Designing a small binder for the strand edge of a Bacteroidota ATPase

The chemical problem at this site was one of mixed surfaces. A target strand offered backbone groups for hydrogen bonding, while around it lay both greasy side chains and charged ones. A binder had to satisfy all of these from a single fold. The target was an ATPase, or possibly one domain of it, from an unclassified Bacteroidota bacterium. All the structures and binding effects here were computed rather than measured, and may be mistaken.

The target sequence: MRKVAIPTVRGLLSSHFGGCEVFTIFNIEDNKVIGVEVLPTPEHLTGSYPNFLAAQKITDIIVGGVGRRAIEIFNQEGINVYTGAQVKLPKDIAEDFLADRLSLTGNSCDHEGNGGGPESHGEHQHHQH

The starting binder, with 65 residues: MSPFRITFYLDGRDEEEVRRQIEVVKRMIEEAERSSSGSYRELAALYQALMVLESELRELEEKSQ

Here is the predicted structure of the unmutated complex.
């Protein structure tokens, strides 16, 4: 059983983890979505979003950009972090994820060290001018 | 107390069950908007749930054509 969280704002993946207004969580069994949970974000305090999601027992999170502290909390909780997903509908992201065709370009919010820097993941989306 | 959430089960993908779930969520939206209590993120969660359910219904309708 996997519980895949997708931070969502205005019906789409939030480009920055902290900018979402809800979490869309897909419950997956046998490579099939069997349920969905939609949760509003908690009060936005340091570490509150990743700790909230860990309490929901998510197994995976798919993000655009994400801060290093959130990654540290996810890693401590054994949650798989997928960075650099395209802004699109959570359903489309979940489908690509299940089909093993989700494009991931790495963390676009690498402001606090080595938690998602310019790696072989092809990350440089926050420099697209 | 558990955090506010909207949960729906999609195993079996019964078109009539999805329609029932959509009606439940629509009533929750109406009540939330009427109360004007200002839980913007809870209202956003309801609209997101509605989007997911309506997409699911459309898929089921296409398969039944």
């Amino acid at each position: 059983m996997r519980k895949v969280a997708i931070p969502t704002v205005r019906g789409l993946l939030s480009s920055h983890f902290g900018g979402c207004e809800v979490f869309t969580i897909f419950n997956i069994e046998d490579n099939k979505v069997i349920g969905v949970e939609v949760l509003p974000t908690p009060e936005h305090l340091t570490g509150s979003y990743p700790n909230f999601l860990a309490a929901q027992k998510i197994t995976d999170i798919i993000v655009g950009g994400v801060g290093r502290r959130a990654i540290e909390i996810f890693n401590q909780e054994g949650i798989n972090v997928y960075t650099g997903a395209q802004v699109k509908l959570p359903k489309d992201i979940a489908e690509d994820f299940l089909a093993d065709r989700l494009s991931l370009t790495g963390n676009s919010c690498d402001h606090e060290g080595n938690g998602g820097g310019p790696e072989s993941h092809g990350e440089h989306q926050h420099h697209q001018h | 107390m558990s955090p506010f959430r909207i949960t729906f089960y999609l195993d079996g993908r019964d078109e009539e069950e999805v329609r029932r779930q959509i009606e439940v969520v629509k009533r929750m939206i109406e009540e939330a908007e009427r109360s004007s209590s200002g839980s913007y993120r809870e209202l956003a969660a309801l609209y997101q749930a509605l989007m997911v359910l309506e997409s699911e219904l459309r898929e089921l309708e296409e398969k039944s054509q």

At the start, binder residues 6, 8, 10 and 11 paired their backbone with target Val38, Val36 and Ile34. The binder's second helix lay alongside, reaching from target Glu21 and Thr41 to Lys91. Each trial mutated the running best, initially this starting design.

After Arg5Thr, Phe8Gln and Ala49Pro in trial 1, the binder showed a large predicted loss in affinity. Arg5 had formed a salt bridge with target Glu37, and Phe8 had packed against target Val36, but the variant had no reliable pose to compare. Proline lacks the amide hydrogen that a helix needs, so Pro49 may have disrupted the second helix, although either other mutation could have contributed.

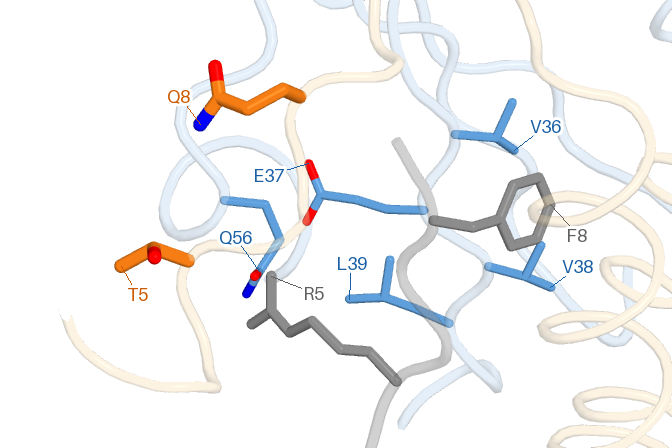
Arg5Thr and Phe8Gln, laid onto the earlier design's pose beside target Val36 to Leu39 and Gln56, with old side chains gray, new ones orange and target residues blue. Throughout, dashed lines are the polar contacts of just the one model drawn; the discussion ignores those that don't recur across predictions.

In trial 2, Asp11Lys with Arg41Lys made for a better predicted binder. Loop residue 11 kept its backbone bond to target Ile34 and gained a salt bridge with target Glu29, a plausible reward for putting a positive charge near an acid. On the helix, Lys41 kept the arginine's hydrogen bond to target Thr41 but not its packing. Their contributions could not be separated, and both were carried forward.

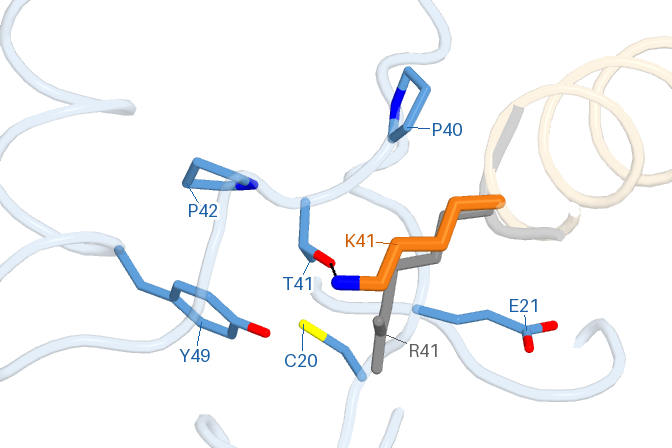
Arg41Lys near target Glu21, Pro40, Thr41 and Pro42.

The Phe8Ile variant of trial 3 was modelled as a stronger binder and became the running best. This strand position kept its backbone bond to target Val36, though the side chain no longer packed there, while binder Leu10 gained contact with target Ile34 and Gly35. Beta-branched residues favor strands, which may have helped, but the contacts alone did not explain the gain.

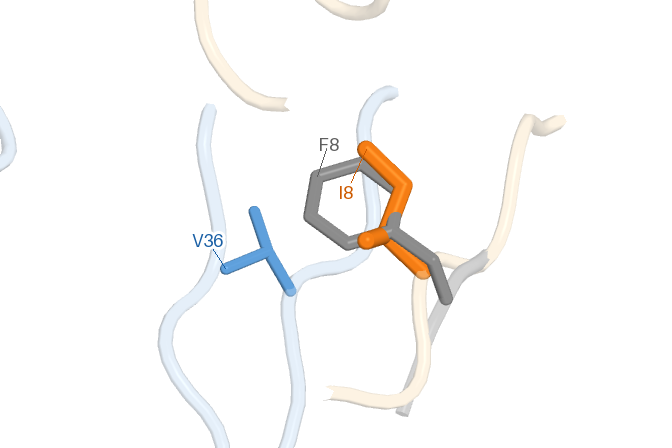
Phe8Ile beside target Val36.

Following Ile6Met, Tyr9Leu and Ala49Pro in trial 4, predicted binding was greatly reduced. Ile6 had paired with target Val38, Ala49 had rested against that same valine, and Tyr9 had only grazed the target. Again no dependable pose emerged. The helix proline shared with trial 1 was the natural suspect, though it was never tested alone.

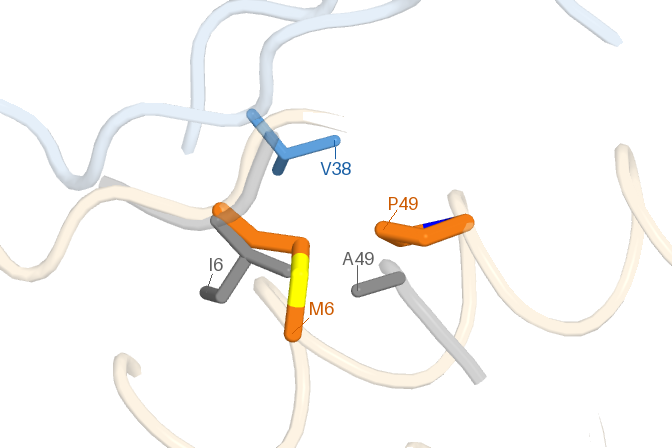
Ile6Met and Ala49Pro around target Val38.

Trial 5, Ile6Ala with Leu10Phe, was a computed regression from the running best. Both positions kept their backbone bonds, and Phe10 touched target Val36 in place of Gly35, while binder Lys41 lost contacts with target Thr41 and Pro42. Alanine may have weakened the strand, or the ring may have fitted poorly.

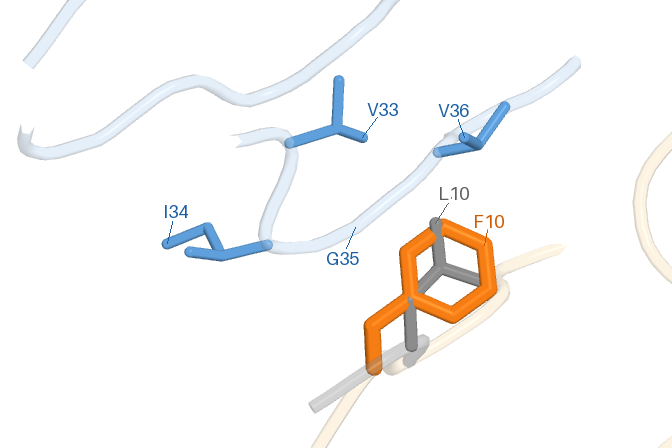
Leu10Phe along target Val33 to Val36.

With Tyr9Pro, Tyr40Arg and Met51Arg, trial 6 gave stronger expected binding, and all were kept. Pro9 was as marginal a contact as the tyrosine, helix residue Arg40 gave up the old packing on target Glu21, and Arg51 lay against target Gly11 as methionine had. Elsewhere, binder Ile8 now packed on target Val36, and binder Gln48 hydrogen-bonded to target Thr24. The benefit may therefore have been indirect, and no single mutation could claim it.

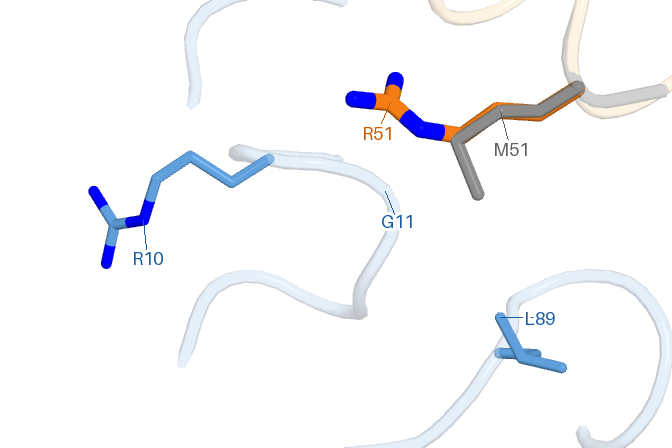
Met51Arg near target Arg10, Gly11 and Leu89.

After Phe4Leu and Ile6Val in trial 7, predicted affinity was about level with the running best, which stayed in place. Leu4 covered target Pro40 as the ring had, and Val6 kept the backbone bond to target Val38. Smaller hydrophobic residues apparently sufficed.

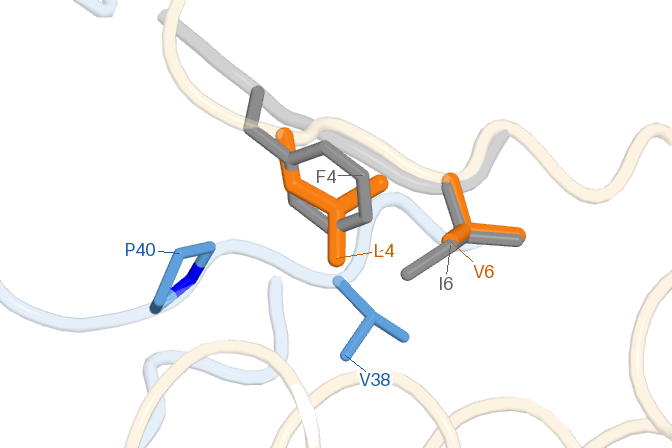
Phe4Leu and Ile6Val beside target Val38 and Pro40.

In trial 8, Ser2Pro, Leu10Ile and Glu30Arg left the binder essentially unchanged in computed affinity and were not kept. Binder positions 2 and 30 had no lasting contact with the target before or after. Ile10 preserved the leucine's interactions and also reached target Val36.

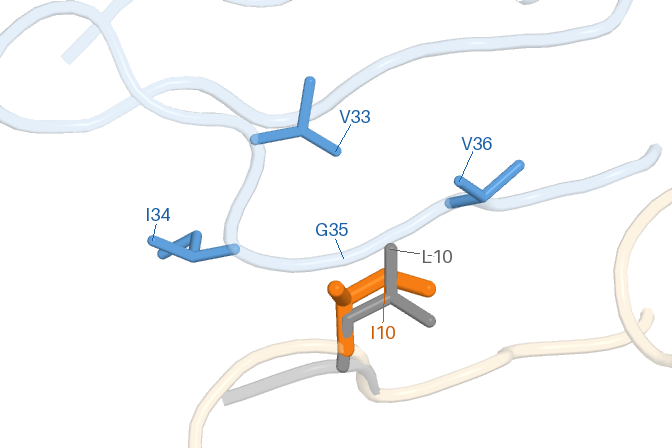
Leu10Ile against target Val33 to Val36.

The variant with Leu10Ile alone, trial 9, was predicted to bind much like the running best. The added contact with target Val36 reappeared, so touching more of the target did not in itself bring an advantage. Leucine stayed.

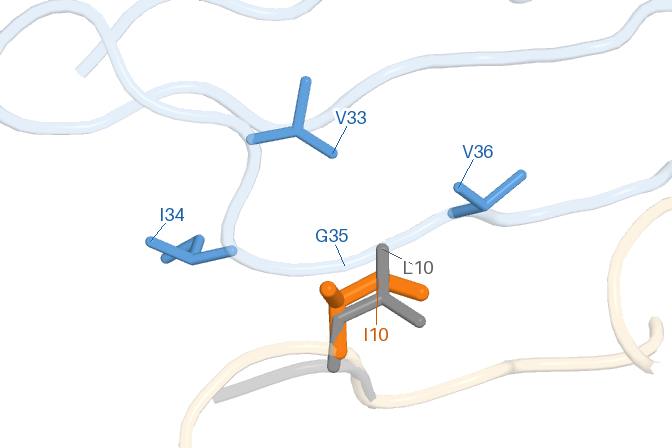
Leu10Ile beside target Val33, Ile34, Gly35 and Val36.

Following Ala49Met and Val52Met in trial 10, modelled binding fell sharply. On the helix, Met49 pressed on target Val38, which alanine had just brushed, and Met52 extended beyond target Val36 to Phe26. Meanwhile binder Ile8, Leu10 and Lys11 each lost packing on the target strand. The longer side chains probably crowded the interface and disturbed its fit.

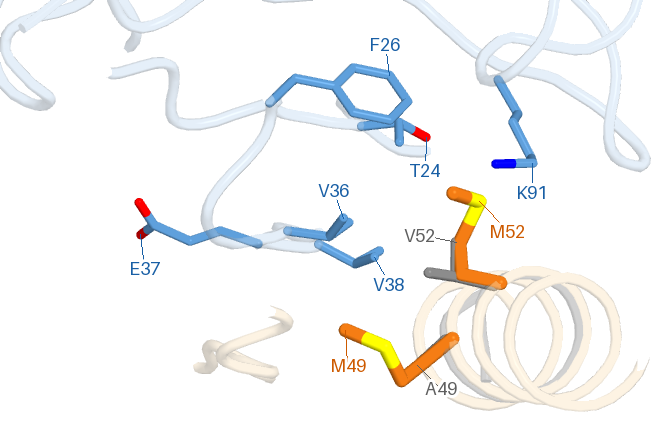
Ala49Met and Val52Met near target Thr24, Phe26, Val36, Val38 and Lys91.

Trial 11, Pro9Asp with Ala45Leu, was a large predicted step back. Residue 9 still scarcely met the target, whereas helix residue 45 spread from target Pro40 onto Val38 and Leu39. Binder Pro3 lost target Phe52, and binder Ile8 lost its packing on target Val36. Leucine may have acted as a wedge, although the aspartate, a poor strand former, could also have been responsible.

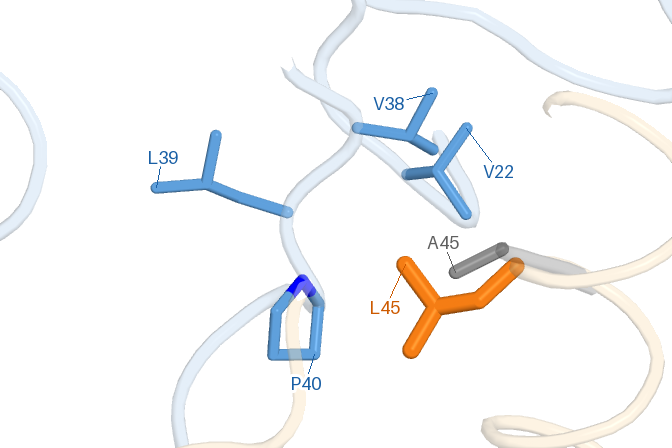
Ala45Leu among target Val22, Val38, Leu39 and Pro40.

With Arg5Lys, Ala44Leu and Glu59Asp, trial 12 gave expected binding on par with the running best, and none was adopted. Lys5 kept the salt bridge to target Glu37 but lost the hydrogen bond to target Gln56. Leu44 touched target Glu21 as alanine had, and Asp59 still paired with target Lys91. Conserving the charges may have been enough.

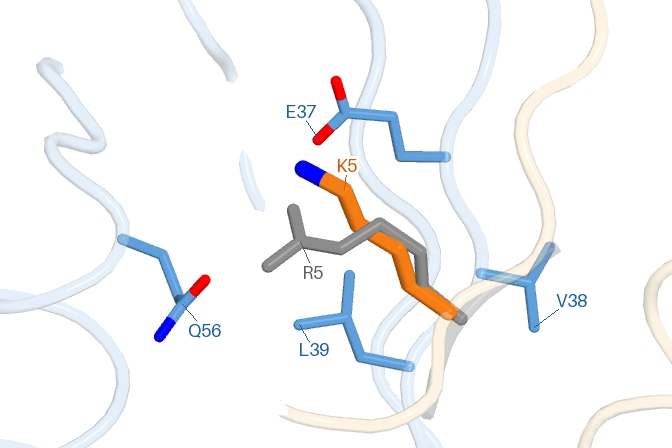
Arg5Lys near target Glu37, Val38, Leu39 and Gln56.

After Ile8Leu, Leu10Tyr and Ala44Phe in trial 13, the binder lost predicted affinity. Leu8 and Phe44 kept their predecessors' partners, and Tyr10 spread across target Val33 to Val36, but neighboring binder Lys11 lost its backbone bond and packing with target Ile34. The ring may have displaced the end of the strand pairing. That would fit trial 5, though neither trial isolated the aromatic residue.

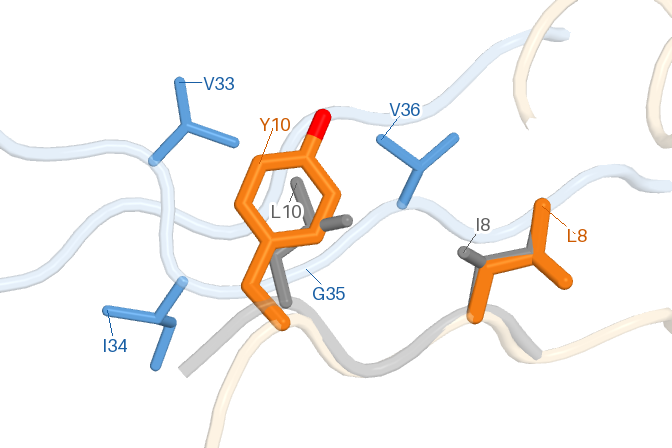
Ile8Leu and Leu10Tyr along target Val33 to Val36.

In trial 14, Glu59Asp alone made for an essentially unchanged binder in the predictions. The shorter helix side chain kept its salt bridge with target Lys91 and no longer sat close to the like charge of target Glu95. That relief apparently mattered little, and glutamate remained.

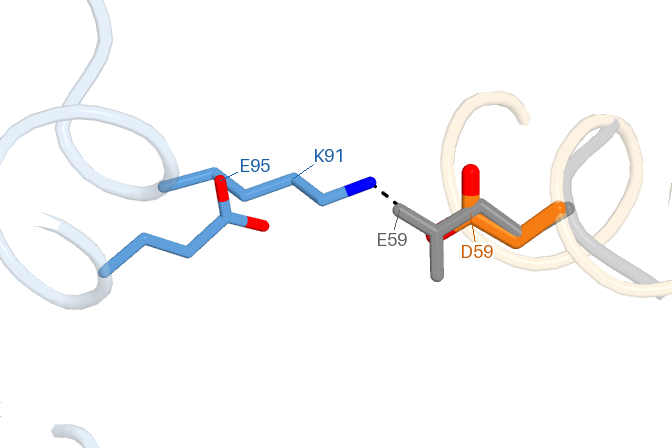
Glu59Asp near target Lys91 and Glu95.

The Gln48Val variant of trial 15 was modelled as weaker than the running best. From the helix, glutamine had reached target Thr8, Val22 and Val38 and hydrogen-bonded to Thr24. Valine touched only Thr24 and Val38, and its side chain could make no hydrogen bond. This lone mutation suggested that reach and a polar tip were valuable here, though valine's modest helix propensity may also have counted.

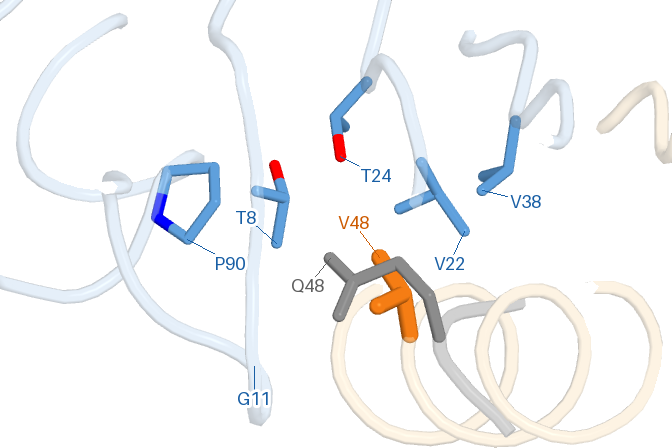
Gln48Val among target Thr8, Gly11, Val22, Thr24, Val38 and Pro90.

Following Ile6Val and Glu59Asp in trial 16, computed binding was about the same, and the running best stood. The backbone bond to target Val38 and the salt bridge to target Lys91 both survived, as when these mutations had appeared separately.

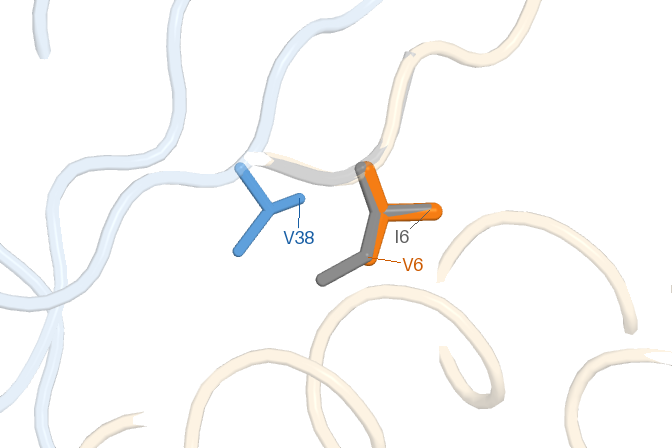
Ile6Val beside target Val38.

The best design overall came from trial 6 and carried Phe8Ile, Tyr9Pro, Asp11Lys, Tyr40Arg, Arg41Lys and Met51Arg. It was predicted to bind far better than the start, with a confidently modelled interface, although the Lys11 salt bridge of trial 2 did not persist.

Its sequence: MSPFRITIPLKGRDEEEVRRQIEVVKRMIEEAERSSSGSRKELAALYQALRVLESELRELEEKSQ

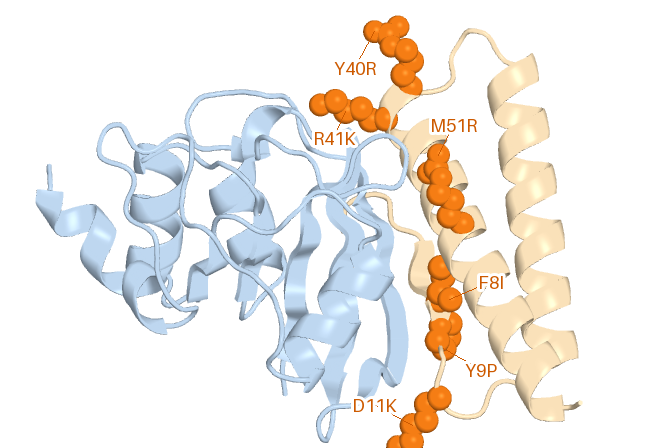
The whole final complex, with the target pale blue, the binder pale orange and side chains that differ from the start as orange spheres.

Taken together, the predictions favored a binder that paired its backbone at positions 6, 8, 10 and 11 with target Val38, Val36 and Ile34. The preferred side chains were aliphatic: isoleucine or valine at 6, isoleucine over phenylalanine at 8, and leucine or isoleucine at 10. On the helix, they favored Gln48 reaching target Thr24, with compact Ala45, Ala49 and Val52 nearby. At the margins, a hydrophobic residue at 4 suited target Pro40, a positive one at 5 suited Glu37, and either acid at 59 suited Lys91, while lysines at 11 and 41 helped as a pair. The choices to avoid, mostly inferred from combined mutations, were proline at 49, extra bulk at 45, 49 and 52, and a ring at 10, along with valine at 48.